# Fitting a nanobody to SecA

The target is preprotein translocase SecA from Echinimonadaceae, possibly just one domain of it. The site lies almost entirely on strands, where hydrophobic side chains mix with polar ones. All structures and outcomes here are computed predictions, and nothing has been measured in an assay.

Target sequence: MKINLCPCGSNLKTKDCCAAIHLSAKLARHPEQLMRARYTAHATKNVAFILASWHPSTRPEDSAAIQQWNDECTWLALNVAQSRKLGSKGLVEFVALYRQGGQLKQHHEVANFKFEKGQWWYVDRTD

Starting nanobody: DVQLVESGGGLVQPGGSLRLSCAASESISGLKIMAWYRQGPGEQRELVAVILSNGRKYYADSVKGRFTISRDNAKNMVYLLMSNLRPEDTAVYYCNRNPSSPWGQGTQVTVSS

Predicted structure:
């Protein structure tokens, strides 16, 4: 029987990790869990979750660019460098490794999260 | 921030081998990602190899099977063992933890008969 471990690298089965959060974002009790779920959503082309977990104040108006990027990329690995929760604010630094057009590429981000209305939201990146 | 110094480049014939070294000014044990990049004449810098802190390795298709990345956290070193070198591997090679970090001077590899 094949073990379907979560693409996010948690070593949990997907159904007990990111897929559960895709069904109910409130199950992410820490910003890192939401970030891992958003990575898995990119890797499985679940654009609906990417938008639904985005804080309304920063959410893009349409999904075309996100969908194009997901269609062009094969996601290989996620490494969380650090994650912190301070009250209602969260910070997750990560590197996502992917292949695009035959090239190996990295996406490095320091992502900001906010806890509001009973759940964590992705807000933006630190620049 | 961590300074990275590349070395070990040189002139080599096709089919030859080289080992590049990347010396870090500080401990790399806390760095989750270390990578080698290269930039050929008139080309954009491209990612060649990645090693994660858990030991997983990834390679560009153009070098897979010929190059090996490794790291030695105790010595603050990252290595790239290059074998069966080809003229198209000619480039300046850089190590870095991500493309947003400052770049070193790199080390030139020239593969020519």
């Amino acid at each position: 029987m094949k073990i379907n471990l979560c693409p996010c690298g948690s070593n949990l089965k997907t159904k007990d990790c990111c897929a559960a959060i895709h069904l109910s974002a409130k199950l992410a009790r820490h910003p890192e869990q939401l970030m891992r779920a958003r990575y898995t959503a990119h890797a499985t082309k679940n654009v609906a979750f990417i938008l639904a977990s985005w804080h309304p104040s920063t959410r893009p108006e349409d999904s075309a660019a996100i969908q194009q990027w997901n269609d062009e990329c094969t996601w290989l690995a996620l490494n969380v460098a650090q994650s912190r929760k301070l009250g209602s604010k969260g910070l997750v630094e990560f590197v996502a490794l992917y292949r695009q057009g035959g090239q190996l590429k990295q996406h490095h981000e320091v992502a900001n999260f906010k806890f509001e209305k009973g759940q964590w939201w992705y807000v933006d990146r630190t620049d | 921030d961590v300074q990275l110094v590349e070395s070990g480049g040189g002139l080599v014939q096709p089919g030859g081998s080289l080992r590049l070294s990347c010396a870090a000014s500080e401990s790399i044990s806390g760095l989750k990602i270390m990578a080698w990049y290269r930039q050929g004449p008139g080309e954009q810098r491209e990612l060649v190899a990645v090693i994660l802190s858990n030991g997983r390795k990834y390679y560009a298709d153009s070098v897979k099977g010929r190059f090996t990345i490794s790291r030695d956290n105790a010595k603050n070193m990252v290595y790239l063992l290059m074998s069966n070198l080809r003229p198209e591997d000619t480039a300046v090679y850089y190590c870095n933890r991500n493309p947003s970090s400052p770049w070193g001077q790199g080390t030139q590899v020239t593969v020519s008969s």

Numbering runs sequentially along each chain, not by an antibody scheme. Initially, binder Ile33 rests on target Asn79 and Val95, while binder Leu47, Val50 and Tyr58 together cover target Leu76, Leu97 and Leu104. Binder Tyr37 hydrogen-bonds to target Gln106, and binder Asp61 forms a salt bridge with target Arg99. Each candidate is made from the current lead, beginning with this design.

## CDR3 and the loops beside it

How does N98H/P99E/S100N affect the bound state?

It is predicted to stabilise it, and this candidate becomes the current lead. The old CDR3 residues at most graze target Gln106. Now binder His98 lies against target Val95 and His108, and binder Asn100 hydrogen-bonds to that histidine, while Glu99 makes only glancing contact. The fuller engagement plausibly helps, though no single swap can take the credit.

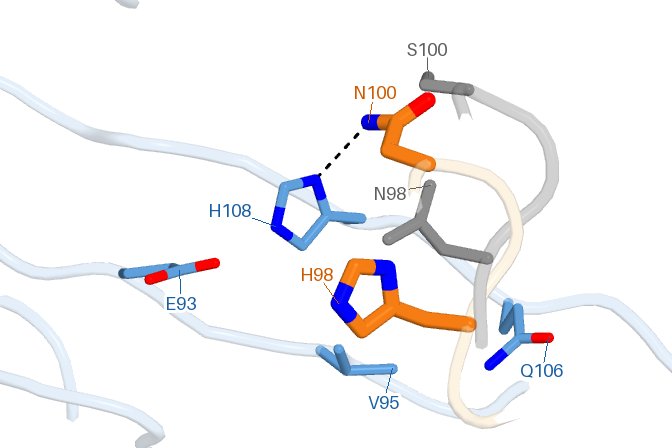
N98H and S100N beside target Glu93, Val95, Gln106 and His108, with old side chains gray, new ones orange and target residues blue. The close-ups each come from a single predicted structure, whose polar contacts are dashed; the text counts only contacts that most of the models share.

Does the K32N/N100L variant retain less predicted affinity than the current lead?

Yes, it retains less and is dropped. Binder Asn32 meets target Asn79 as lysine does. Binder Leu100 still touches target His108, but its side chain cannot hydrogen-bond, and binder His98 loses its packing there. A looser hold on that histidine may be the cost.

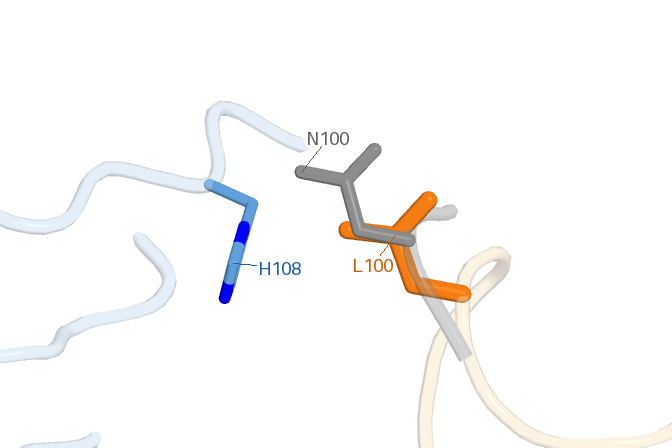
N100L beside target His108.

Could Y59R/R97Q boost binding?

No, predicted binding stays level, and the lead stands. Binder residue 59 bonds to target Arg99 through its backbone, which arginine also supplies. Binder residue 97 only brushes target Gln106 in either form.

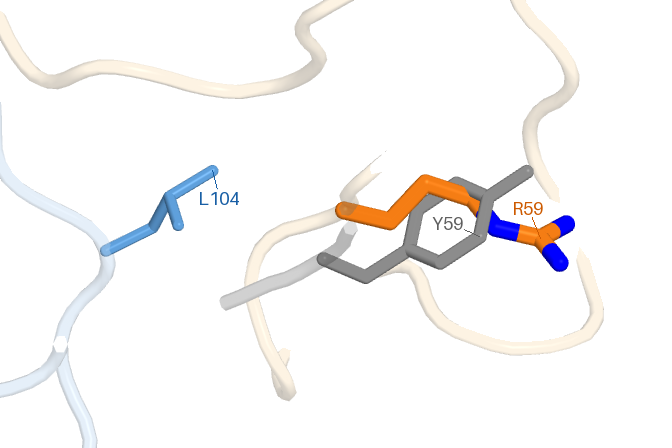
Y59R beside target Leu104.

## CDR1, CDR2 and the strand face

What does I33L/M34V do to the bound state?

The modelled complex is stabilised, and both swaps are kept. Binder Leu33 covers target Asn79 and Val95 as isoleucine does, and residue 34 has no lasting contact either way. Elsewhere, binder Lys32 trades packing for hydrogen bonds to target Asn79 and the Val80 backbone, and binder His98 bonds to target Glu93. The benefit may be indirect, through how the loops sit.

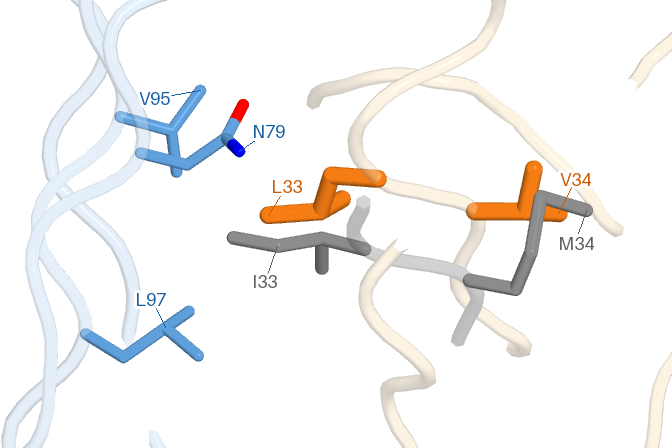
I33L/M34V with target Asn79, Val95 and Leu97.

Does I28L/N54D leave less predicted affinity than the current lead has?

No, it leaves about the same, and the lead is unchanged. Neither binder position engages the target before or after. The bonds from binder Lys32 to target Asn79 and binder His98 to target Glu93 disappear, suggesting that they contribute little.

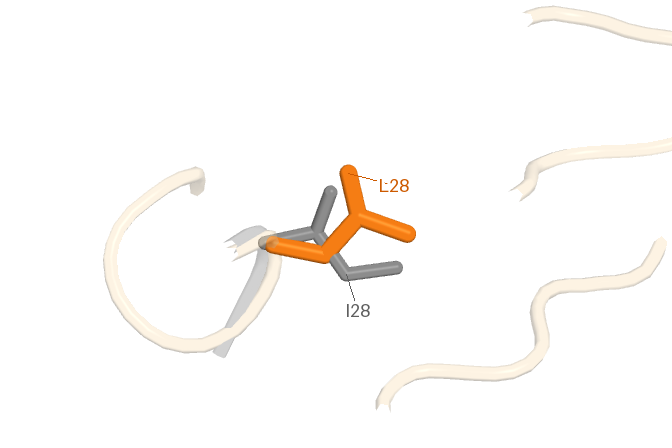
I28L, with no target residue near enough to draw.

Could K32N/L52N/Y58A strengthen binding?

No, predicted binding falls sharply, and the candidate is discarded. Binder Tyr58 spans target Leu76, Ala77, Leu97 and Leu104, whereas alanine reaches only Leu104. Binder Asn32 replaces lysine's hydrogen bonds with packing against target Asn79, and binder Asn52 loses leucine's faint contacts. Uncovering the hydrophobic patch is a likely cause, though not an isolated one.

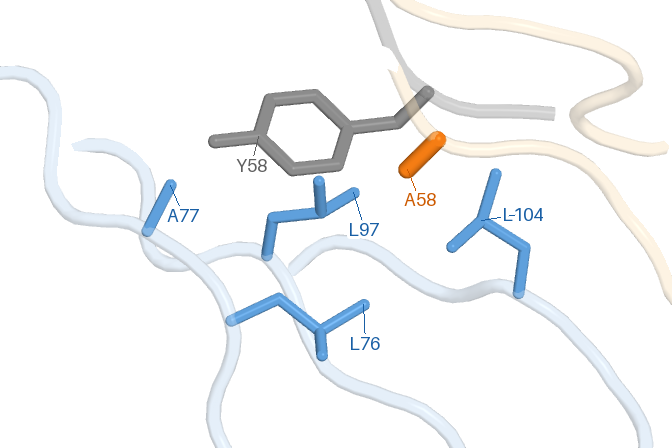
Y58A with target Leu76, Ala77, Leu97 and Leu104.

How does the bound state respond to L52R/Y59H/E99L?

It is predicted to be destabilised, so the lead stays. Binder Arg52 gains contact with target Ala77, and binder His59 keeps the backbone bond. Binder Leu99 leans on target His108, giving up the packing and backbone bond that Glu99 has with target Gln106 in the lead. Binder His98 also loses its bond to target His108. These polar losses may outweigh the new packing.

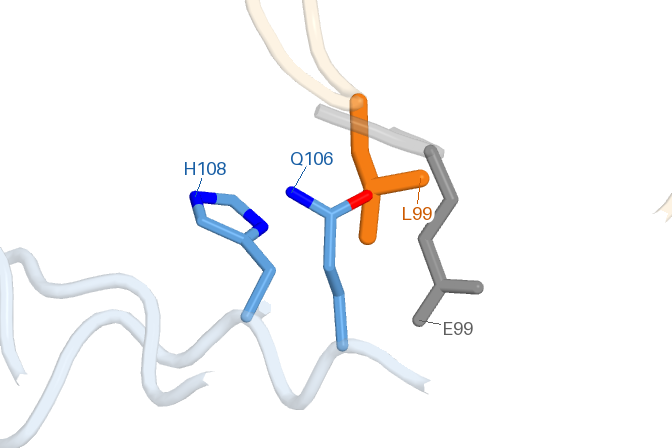
E99L with target Gln106 and His108.

Does the K32G/K57T variant hold less predicted affinity than the current lead?

No, it holds more and becomes the lead. Binder Gly32 gives up the bonds to target Asn79 and Val80, binder residue 57 stays out of contact, and binder Leu33 now also reaches target Leu97. Glycine's flexibility may let its neighbour settle onto the hydrophobic surface, although K57T could contribute.

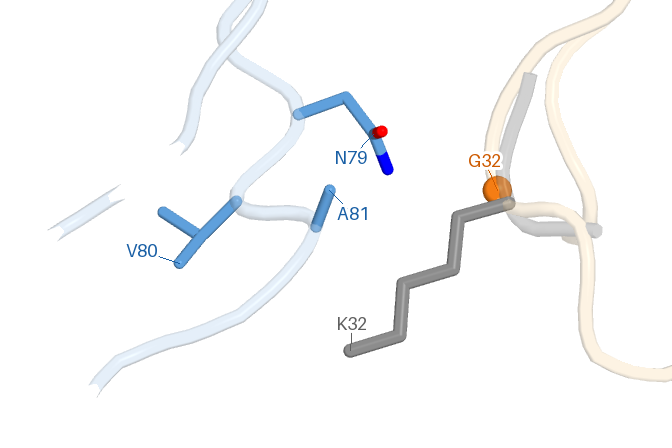
K32G with target Asn79, Val80 and Ala81.

## The leucine patch and its rim

Could G32R/Y58P/Y59H tighten binding?

No, binding is expected to weaken greatly, and the swaps are dropped. Binder Pro58 keeps target Leu76 and Leu104 but loses Ala77 and Leu97. Binder Arg32 meets target Asn79 and brings its positive charge near target Arg36, while the backbone bond at binder 59 survives. Lost coverage, proline's rigid backbone and repulsion could all contribute.

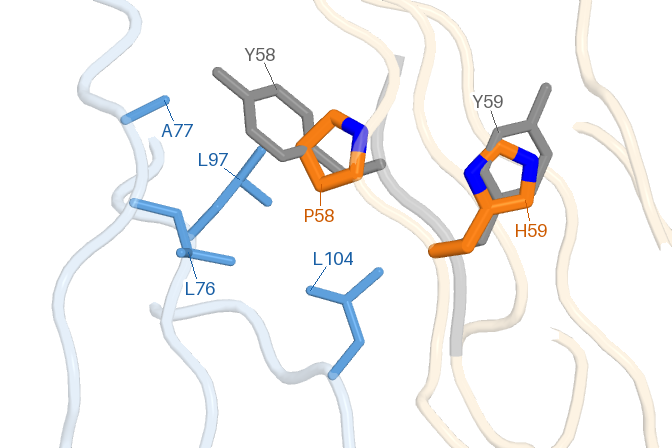
Y58P and Y59H with target Leu76, Ala77, Leu97 and Leu104.

What is the impact of G32S/L52D/Y58T on the bound state?

The computed complex is destabilised, and the lead stands. Binder Ser32 adds hydrogen bonds to target Asn79, which binder Asp52 only skims. Binder Thr58, however, misses target Leu76 and Ala77, and binder Leu33 leaves target Leu97. New polar bonds apparently do not repay the lost hydrophobic contact.

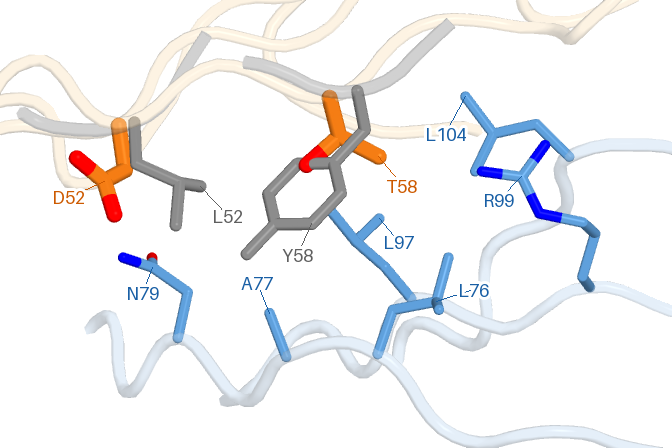
Y58T and L52D with target Leu76, Ala77, Asn79, Leu97, Arg99 and Leu104.

Does G32F/V50P/N100D retain less predicted affinity than the current lead?

Yes, it retains less and is set aside. Binder Phe32 rests on target Asn79 and binder Pro50 adds target Leu104, but binder Leu33 loses target Asn79 and Val95. Binder Asp100 keeps the bond to target His108 while sitting near target Asp127, where like charges may repel.

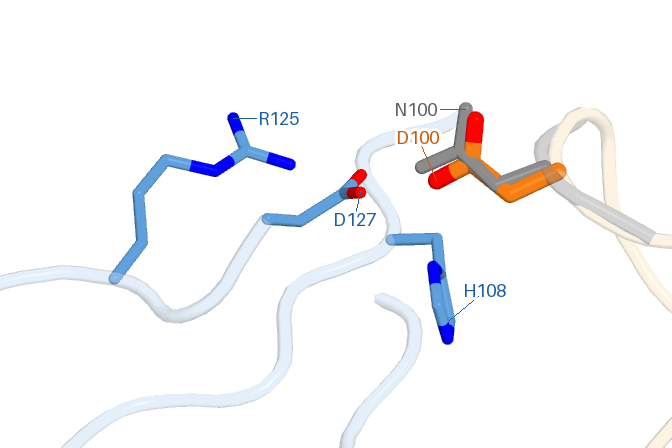
N100D with target His108, Arg125 and Asp127.

Could G32R/V50L improve binding?

No, predicted binding drops steeply, and the lead is retained. Binder Arg32 bonds to the backbone of target Val80 and touches Ala81. Binder Leu50 contacts target Leu97 as valine does, but binder Leu33 no longer reaches it. Added bulk may disturb the fit, though the contacts hardly explain so large a fall.

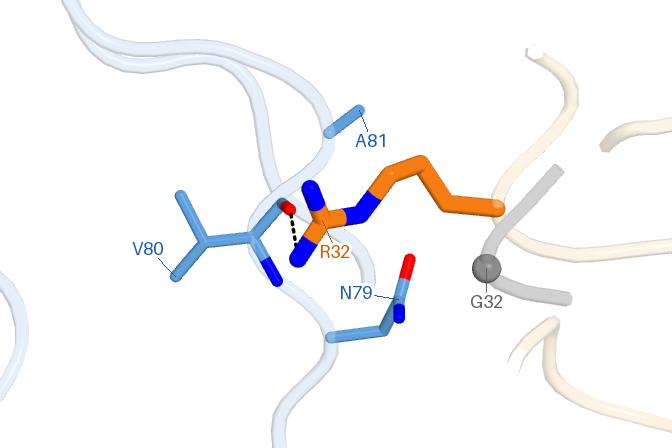
G32R with target Asn79, Val80 and Ala81.

## Around target Val95 and His108

How does L33R/V50T change the bound state?

It is predicted to destabilise it severely, so neither swap is kept. Binder Arg33 stays on target Val95 and bonds to Gln106, but abandons Asn79 and Leu97. Binder Thr50 still meets target Leu97. Both swaps bring polar groups to a greasy surface, which probably suits them poorly.

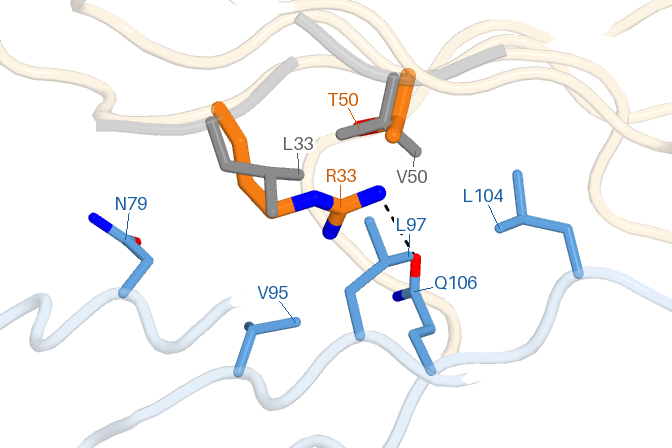
L33R/V50T with target Asn79, Val95, Leu97, Leu104 and Gln106.

Does the L33I/H98N variant have less predicted affinity than the current lead?

No, it has about the same, and the lead stays. Binder Ile33 matches leucine's contacts. Binder Asn98 still touches target His108 but loses the hydrogen bond and the contact with target Val95. Both swaps restore starting residues, suggesting that Leu33 and His98 are not essential to the earlier gains.

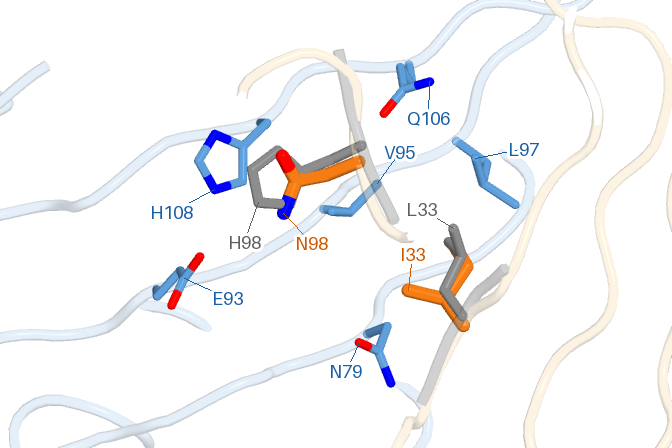
L33I/H98N with target Asn79, Glu93, Val95, Leu97, Gln106 and His108.

Could I28L/G32K/N100G enhance binding?

No, it is expected to reduce binding and is not adopted. Binder residue 28 stays clear of the target, and Lys32, like glycine, only grazes target Asn79. Binder Gly100 loses the hydrogen bond to target His108. That loss, the return of lysine, or both may be responsible.

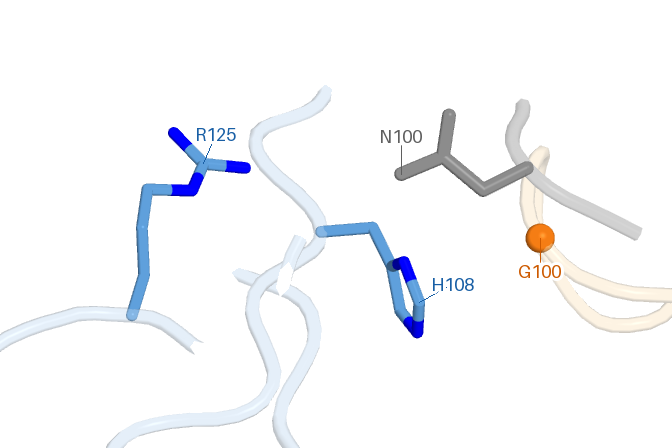
N100G with target His108 and Arg125.

What effect does G32P/L33F/Y59G have on the bound state?

The modelled complex is destabilised, and the lead remains. Binder Pro32 lies against target Asn79, binder Phe33 keeps leucine's partners, and Gly59 preserves the backbone bond to target Arg99. The contacts do not explain the decline, though proline and glycine may alter loop shape.

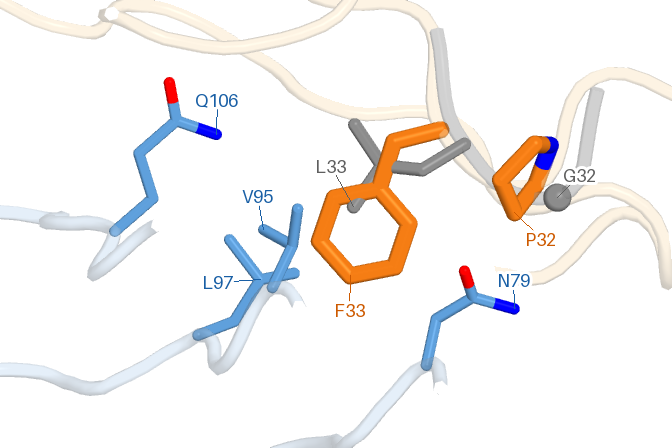
L33F and G32P with target Asn79, Val95, Leu97 and Gln106.

## The whole interface

The best design carries K32G/I33L/M34V/K57T/N98H/P99E/S100N. It is predicted to bind far better than the start, with a confidently modelled interface.

Final sequence: DVQLVESGGGLVQPGGSLRLSCAASESISGLGLVAWYRQGPGEQRELVAVILSNGRTYYADSVKGRFTISRDNAKNMVYLLMSNLRPEDTAVYYCNRHENSPWGQGTQVTVSS

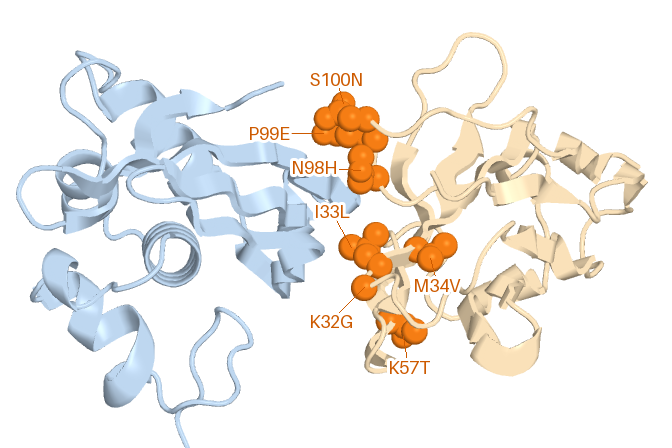
The final complex, with the target pale blue, the binder pale orange and side chains that differ from the start as orange spheres.

The predictions favor broad hydrophobic cover of the target's strands: aromatic Tyr58, compact Val50, framework Leu47, and leucine or isoleucine at binder 33, with glycine beside it at 32. Around this core they favor polar partners: binder Tyr37 and the Glu99 backbone for target Gln106, binder Asp61 and the backbone of residue 59 for target Arg99, and a neutral hydrogen-bonding side chain such as binder Asn100 for target His108.

They disfavor shrinking binder Tyr58, putting charged or polar groups at 33 and 50, adding bulk at 32, and giving 100 a side chain that is acidic or unable to hydrogen-bond. Because every candidate combines swaps, each of these preferences remains an inference.